Side-chain requirements of an antibody Fv designed against an ArnR1-like winged helix protein

The target is an ArnR1-like winged helix-turn-helix domain-containing protein from Methanosarcinaceae, possibly a single domain of it, with the sequence: MIHLGGINIKRRSKTDIAEEILKVAMNGANKTHIVNEANINFNIASRYLEMLNEKELIKHENGFFITTDKGKIFHGIAKELKL

The starting binder is an antibody Fv: VH: EVQLVESGGGLVQPGGSLRLSCAASGFTLSDFMTNWVRQAPGKGLEWVGEIEAGNPSPTTHYAESVKGRFTISRDDSKNSLYLQMNSLKTEDTAVYYCAREDFDTSSDSDSDNDNVPWGQGTTVTVSS VL: DIVMTQTPLSLSVTPGQPASISCKSSQSLSLGPIFGFLNWVLQKPGQSPQRLIYEVSKRDSGVPDRFSGSGSGTDFTLKISRVEAEDVGVYYCMQDDSLFTFGQGTKLEIK

Folding the sequences together gives this model.
Amino acid sequence: MIHLGGINIKRRSKTDIAEEILKVAMNGANKTHIVNEANINFNIASRYLEMLNEKELIKHENGFFITTDKGKIFHGIAKELKL
Amino acid sequence: EVQLVESGGGLVQPGGSLRLSCAASGFTLSDFMTNWVRQAPGKGLEWVGEIEAGNPSPTTHYAESVKGRFTISRDDSKNSLYLQMNSLKTEDTAVYYCAREDFDTSSDSDSDNDNVPWGQGTTVTVSS
Amino acid sequence: DIVMTQTPLSLSVTPGQPASISCKSSQSLSLGPIFGFLNWVLQKPGQSPQRLIYEVSKRDSGVPDRFSGSGSGTDFTLKISRVEAEDVGVYYCMQDDSLFTFGQGTKLEIK
Repeated sequence: MIHLGGINIKRRSKTDIAEEILKVAMNGANKTHIVNEANINFNIASRYLEMLNEKELIKHENGFFITTDKGKIFHGIAKELKL
Repeated sequence: EVQLVESGGGLVQPGGSLRLSCAASGFTLSDFMTNWVRQAPGKGLEWVGEIEAGNPSPTTHYAESVKGRFTISRDDSKNSLYLQMNSLKTEDTAVYYCAREDFDTSSDSDSDNDNVPWGQGTTVTVSS
Repeated sequence: DIVMTQTPLSLSVTPGQPASISCKSSQSLSLGPIFGFLNWVLQKPGQSPQRLIYEVSKRDSGVPDRFSGSGSGTDFTLKISRVEAEDVGVYYCMQDDSLFTFGQGTKLEIK
């Protein structure tokens, strides 16, 4: 017997998406790279990058995004909370 | 102007079906995760389900209380969200709202796209 | 799923006096003021819900500064420094980190 309707596909939380963006941008990434690697659309990526930049977790220079030292700390804590 | 307008509510008997609509204006629905939220008379707000941003086959998720009975869909050509409600129970009596996530995917930095007011809702009454 | 628990469920306040509403989540929503997915929503009598506070402590446009949000981790608070008649309604905390889940609501009345 195959049960298809009872399987819950786990949705990524906003914290999961933020953590993934910080991971992708550890060594620098442009927005297109972030969109592809974090598996999100361009508009979602833009909103997250704006928020992360405002919180000083990521910095933006000439179209590239680089996770800050503060962002690396946050990424480590966010990853641990998923345990 | 950014707006969500719910419609399609009415009186229906237990076991019946009803389809609710939510028309969006001022933004593209498929760019955002959108939700159905309901409020039973005298009760609090209860999340019903969501449809994720993107195309062509966005994922849906449902509250356990409606899973298997309710289906969320989106028609991008009409910029509209739908809630198909089957096997209705008296416990489904509520005002139904559609809501967009505040996490706006637009590149507008002035935040007006971040706060979509809730609509007036549409009332569903399930009664013998 | 993240469960949101509000206290008190009902609050009766003399005009001009402060009010405080507590919200506790079953999972951490923030790491202090740096990052948070905790919102406060007000539903005034006969009206649709409206957001007051987002990201724990940020007031939406047009929300008076007598409203303040605070908290971190699993514990969050909405404070009204001086309650006015227009503040009556039901206050919900809501998390939007993973799906949407609401607290039970706190009904604020003027005594």

Numbering is sequential along each chain. The prefixes H: and L: mark the binder's heavy and light chains, and target residues have no prefix. All structures and outcomes are computed, and none is measured experimentally.

The site includes a basic stretch from Arg11 to Lys14, a helical face bearing Asn43, Ile44, Arg47 and Tyr48, and a hydrophobic patch around Ala18, Met51 and Phe74. In the starting model, H:Glu50 and L:Asp96 form salt bridges with Arg11 and Lys14, respectively. Heavy-chain loops meet the helical face, while CDR-L1 covers the patch.

The first mutant, H:p.Phe103Ile, is a better predicted binder and becomes the parent sequence. Both side chains at this CDR-H3 position lie against Lys14, Arg47, Tyr48 and Met51. The differences appear elsewhere: H:Asp31 gains a backbone hydrogen bond to Asn41, H:Phe32 meets Ile44, and H:Glu50 packs against Arg11. The smaller isoleucine may let neighbouring loops settle closer while preserving the hydrophobic contact.

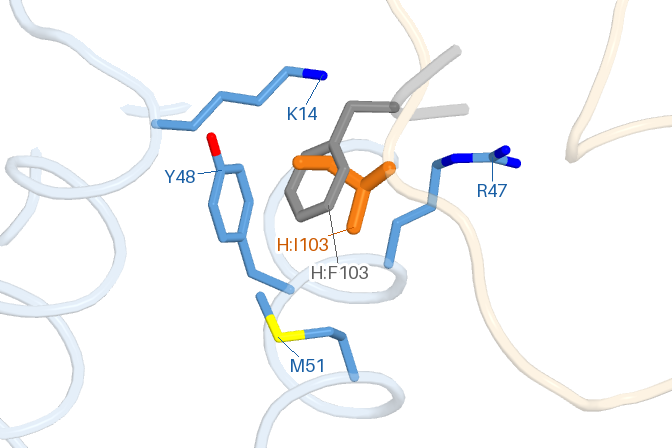
H:p.Phe103Ile beside Lys14, Arg47, Tyr48 and Met51, with the old side chain gray, the new one orange and target residues blue. In every panel, a dashed line is a polar contact in that particular model; the description keeps to bonds found in a majority of the models.

H:p.Asp102Glu + L:p.Leu99Arg brings a predicted gain, and both changes are carried forward. H:Glu102 keeps the backbone hydrogen bond to Lys14, whereas L:Arg99 in CDR-L3 only grazes Arg11, against which the leucine rested. H:Ile103 exchanges its contacts with Lys14 and Met51 for one with Ile44. These contacts do not explain the gain, and neither change can be credited alone.

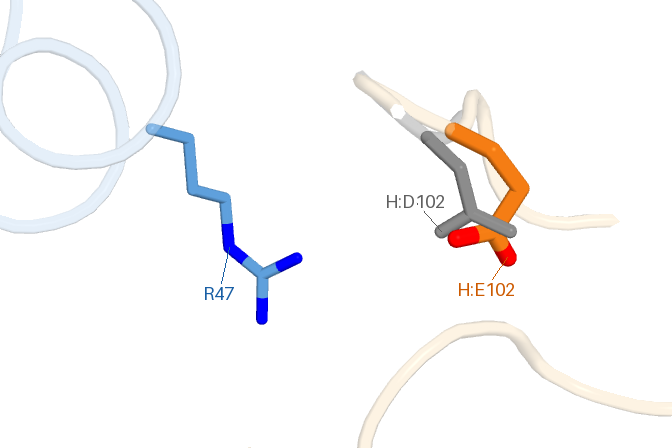
H:p.Asp102Glu, shown with target Arg47.

The reversion H:p.Ile103Phe is predicted to impair binding, so isoleucine stays. The ring reaches Lys14 in place of Ile44, and H:Ala53 picks up Ile44. However, the contacts of H:Asp31 with Asn41 and H:Phe32 with Ile44 disappear, as does a salt bridge from H:Glu101 to Arg11. This mirrors the first mutant and suggests that position 103 influences how CDR-H1 sits.

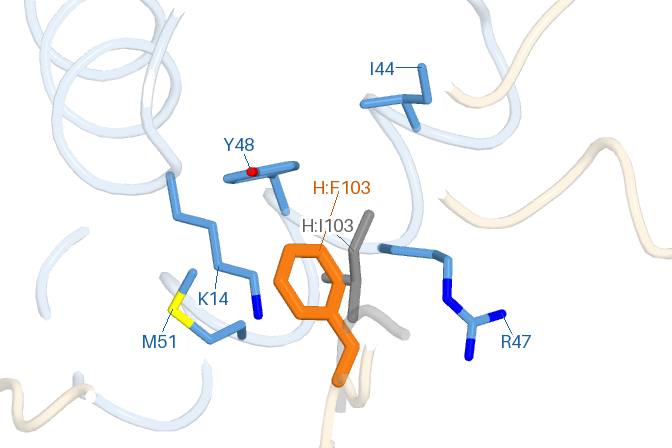
H:p.Ile103Phe among target Lys14, Ile44, Arg47, Tyr48 and Met51.

With L:p.Phe35Leu, predicted binding is essentially unchanged, and the parent sequence is retained. Leucine in CDR-L1 still touches Met51, Lys55 and Phe74, but no longer reaches Ala18, Leu52 or Leu57. Elsewhere, H:Asn113 gains a hydrogen bond to Arg47 and H:Glu101 loses its salt bridge. A smaller hydrophobic residue appears sufficient for this patch.

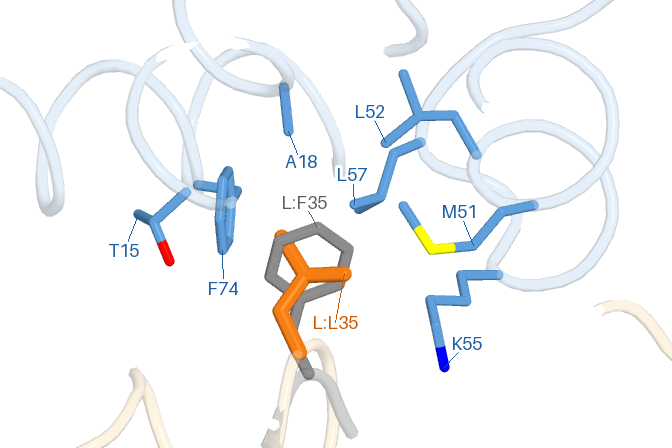
L:p.Phe35Leu facing target Ala18, Met51, Leu52, Lys55, Leu57 and Phe74.

H:p.Met33Arg gives a large predicted gain and enters the parent sequence. Methionine at this CDR-H1 position simply rests on Arg11. Arginine retains that packing and adds a hydrogen bond to the backbone of Arg12, while L:Leu31 gains contact with Thr15 and H:Ile103 leaves Ile44. The new bond seems to outweigh the repulsion from Arg11, perhaps because H:Glu50 and H:Glu101 already offset that residue's charge.

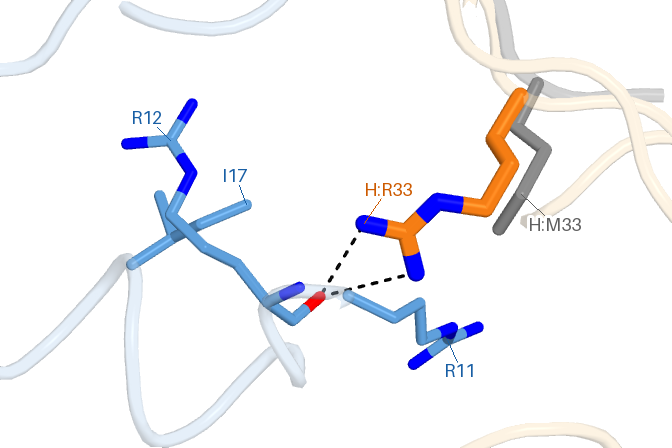
H:p.Met33Arg near target Arg11, Arg12 and Ile17.

H:p.Arg33Pro + H:p.Ser106Asp is predicted to be very harmful and is discarded. Proline gives up the contacts with Arg11 and Arg12 and only brushes Ile44, and its CDR-H1 neighbours lose Asn41 and Ile44. In CDR-H3, aspartate keeps the serine's backbone hydrogen bond to Glu54 but presses a negative charge against that acidic residue. Either the disturbed loop or the repulsion could account for the loss.

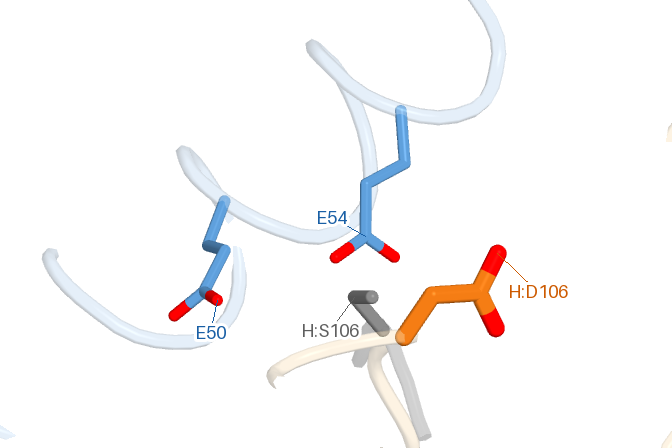
H:p.Ser106Asp alongside target Glu50 and Glu54.

Predicted binding is reduced by H:p.Asn113Leu, which is not kept. The backbone hydrogen bond from this CDR-H3 position to Arg47 survives, and the only contact lost is the packing of H:Asp31 against Asn41. The contacts offer little explanation, although a polar amide may suit the surroundings of Arg47 better than leucine does.

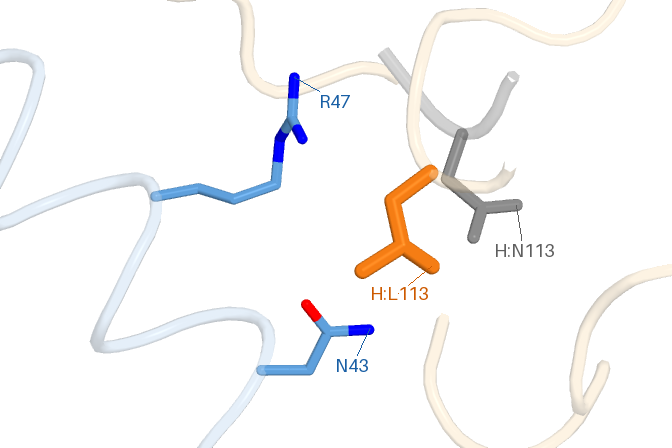
H:p.Asn113Leu with target Asn43 and Arg47.

H:p.Arg33Gly + L:p.Asp97Tyr is a far poorer predicted binder and is set aside. The mutant cannot be placed reliably on the target, so its contacts are unknown. In the parent sequence, H:Arg33 bonds to Arg12, and L:Asp97 in CDR-L3 forms hydrogen bonds with Arg11, Lys14 and Thr15. Altering both probably undermines the hold on this stretch from two sides.

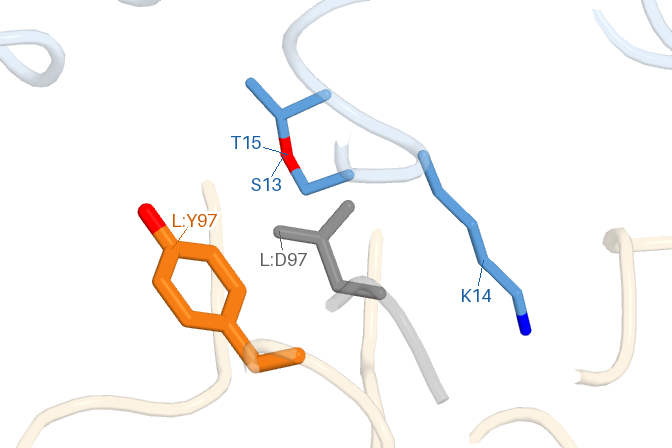
L:p.Asp97Tyr beside target Ser13, Lys14 and Thr15.

For H:p.Ile103Thr + L:p.Arg99Lys the predicted loss is large, and the parent sequence stands. Again, no trustworthy arrangement of the complex emerges. Threonine puts a hydroxyl where isoleucine packed against Arg47 and Tyr48, whereas lysine conserves the charge of a residue that hardly meets Arg11. The heavy-chain change is thus the likelier cause, but the pair does not isolate it.

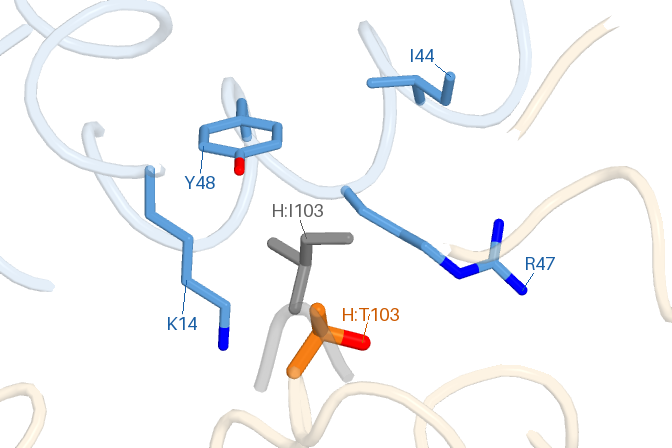
H:p.Ile103Thr among target Lys14, Ile44, Arg47 and Tyr48.

H:p.Ile103Leu + L:p.Asp96Glu is predicted to impair binding greatly and is dropped. Leucine retains Arg47 and Tyr48, adding Met51 and a backbone hydrogen bond to Arg47. Glutamate in CDR-L3 preserves the salt bridge with Lys14 and adds packing and a backbone hydrogen bond there. Yet H:Asp31 loses Asn41 and H:Phe32 loses Ile44. One or both of these conservative changes may gain local contacts at the cost of displacing CDR-H1.

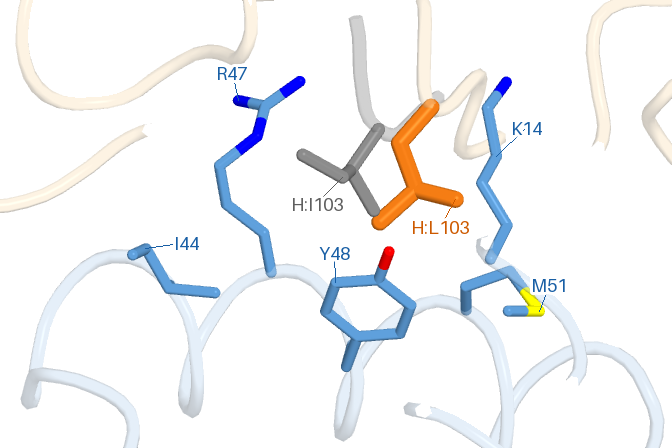
H:p.Ile103Leu with target Lys14, Ile44, Arg47, Tyr48 and Met51.

With H:p.Asp114Thr + L:p.Asp97Gln, predicted binding is sharply reduced, and neither change is retained. Heavy-chain position 114, in CDR-H3, scarcely reaches Arg47 with either residue. L:Gln97 keeps the backbone-to-backbone bond with Lys14 but loses the aspartate's other hydrogen bonds, including those to Thr15. A short carboxylate is well suited to backbone amides at the start of a helix, so its removal plausibly explains the result, although the other change may contribute.

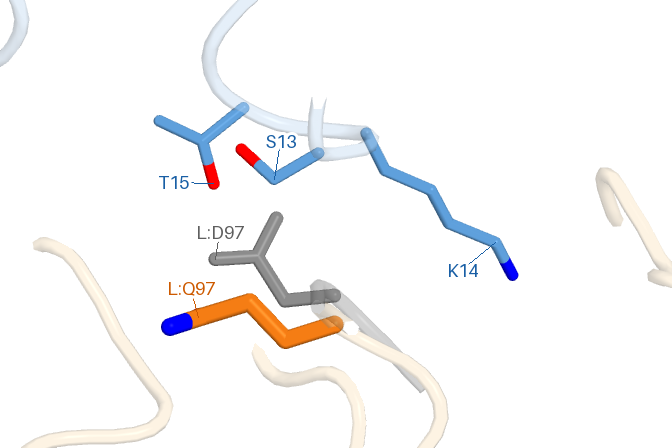
L:p.Asp97Gln next to target Ser13, Lys14 and Thr15.

H:p.Arg33Gly on its own causes a large predicted loss, so arginine remains. Glycine makes no lasting contact in place of those with Arg11 and Arg12, and neighbouring packing against Asn41 and Ile44 is lost. New backbone hydrogen bonds from H:Ile103 and L:Asp96 do not compensate. This change could by itself explain the earlier result with L:p.Asp97Tyr, which leaves the tyrosine's own effect unresolved.

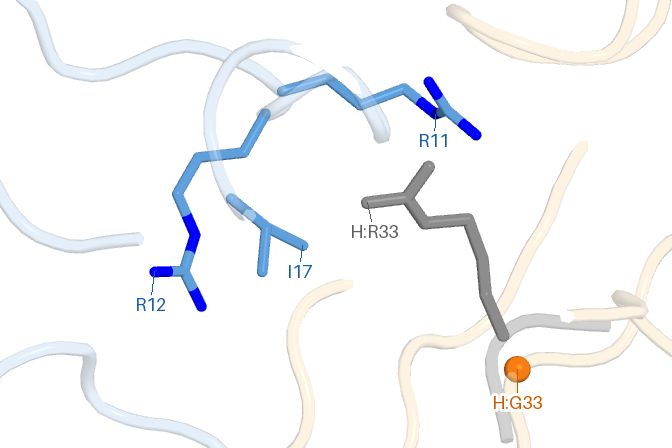
H:p.Arg33Gly near target Arg11, Arg12 and Ile17.

H:p.Asp31Met yields a much poorer predicted binder and is not adopted. Methionine in CDR-H1 maintains the packing against Asn41 and Asn43 and the backbone bond to Asn41, but lacks the aspartate's hydrogen bond to Asn43. Further away, L:Leu31 loses Thr15 and L:Phe35 loses Phe74. This polar edge of the site appears to need a good hydrogen-bond acceptor as well as packing.

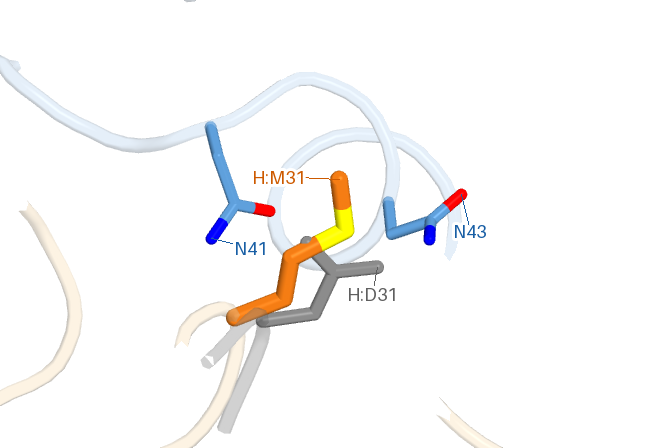
H:p.Asp31Met facing target Asn41 and Asn43.

H:p.Arg100Asn + L:p.Ser30Thr is predicted to be strongly harmful, leaving the parent sequence in place. Asparagine removes a CDR-H3 positive charge near Arg47 and makes no stable target contact, nor does either residue at position 30 of CDR-L1. H:Thr59 and H:His61 even gain contacts with Ile9. The interface therefore does not explain the loss, which might instead reflect altered loop conformation.

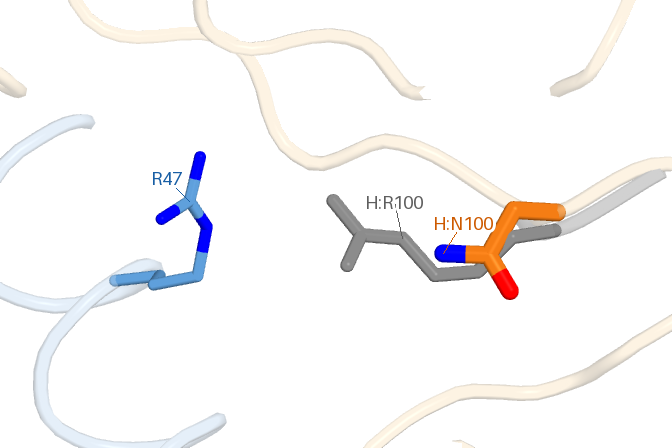
H:p.Arg100Asn, shown with target Arg47.

L:p.Phe37Tyr results in a predicted loss and is not carried forward. Both rings at this CDR-L1 position lie against Lys14, so the contacts give no clear reason. The added hydroxyl may be partly buried without a hydrogen-bonding partner.

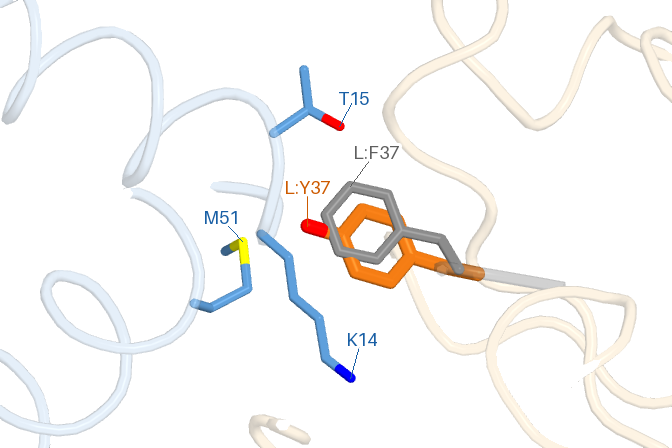
L:p.Phe37Tyr among target Lys14, Thr15 and Met51.

The best design overall carries H:p.Met33Arg + H:p.Asp102Glu + H:p.Phe103Ile + L:p.Leu99Arg. It is a far better predicted binder than the starting Fv, with an interface modelled at moderate confidence. Its sequence is: VH: EVQLVESGGGLVQPGGSLRLSCAASGFTLSDFRTNWVRQAPGKGLEWVGEIEAGNPSPTTHYAESVKGRFTISRDDSKNSLYLQMNSLKTEDTAVYYCAREEIDTSSDSDSDNDNVPWGQGTTVTVSS VL: DIVMTQTPLSLSVTPGQPASISCKSSQSLSLGPIFGFLNWVLQKPGQSPQRLIYEVSKRDSGVPDRFSGSGSGTDFTLKISRVEAEDVGVYYCMQDDSRFTFGQGTKLEIK

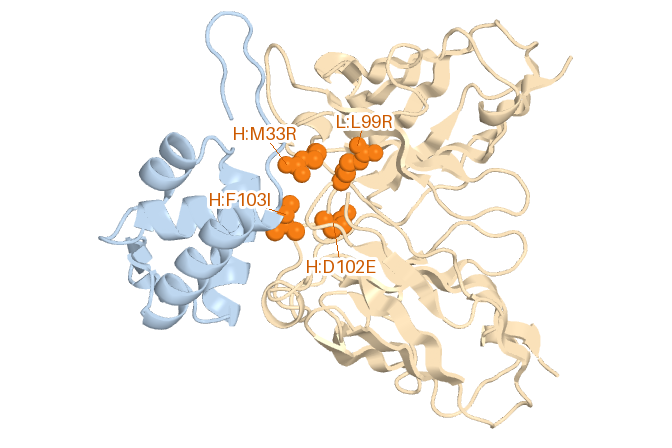
The final complex, with the target pale blue, the binder pale orange and side chains that differ from the start as orange spheres.

Against this target, the predictions favor a binder that grips the stretch from Arg11 to Thr15 through its backbone as well as its charges. H:Arg33 has the clearest support, and L:Asp97 appears important, although it is changed only in pairs. Acidic side chains at H:Glu50, H:Glu101 and L:Asp96 supply the salt bridges. On the helical face, the predictions favor a hydrogen-bonding H:Asp31 and a compact, hydrophobic H:Ile103, with H:Phe32 resting on Ile44. The hydrophobic patch accepts either L:Phe35 or L:Leu35, while H:Glu102 and L:Arg99 are supported only in combination.

The predictions argue against removing the side chain of H:Arg33, placing hydrophobic residues at H:Asp31 or H:Asn113, returning H:Ile103 to phenylalanine, or adding a hydroxyl to L:Phe37. More generally, extra local contacts or the removal of a like charge need not improve predicted binding, and mutants in which CDR-H1 loses its contacts with Asn41 and Ile44 consistently fare worse.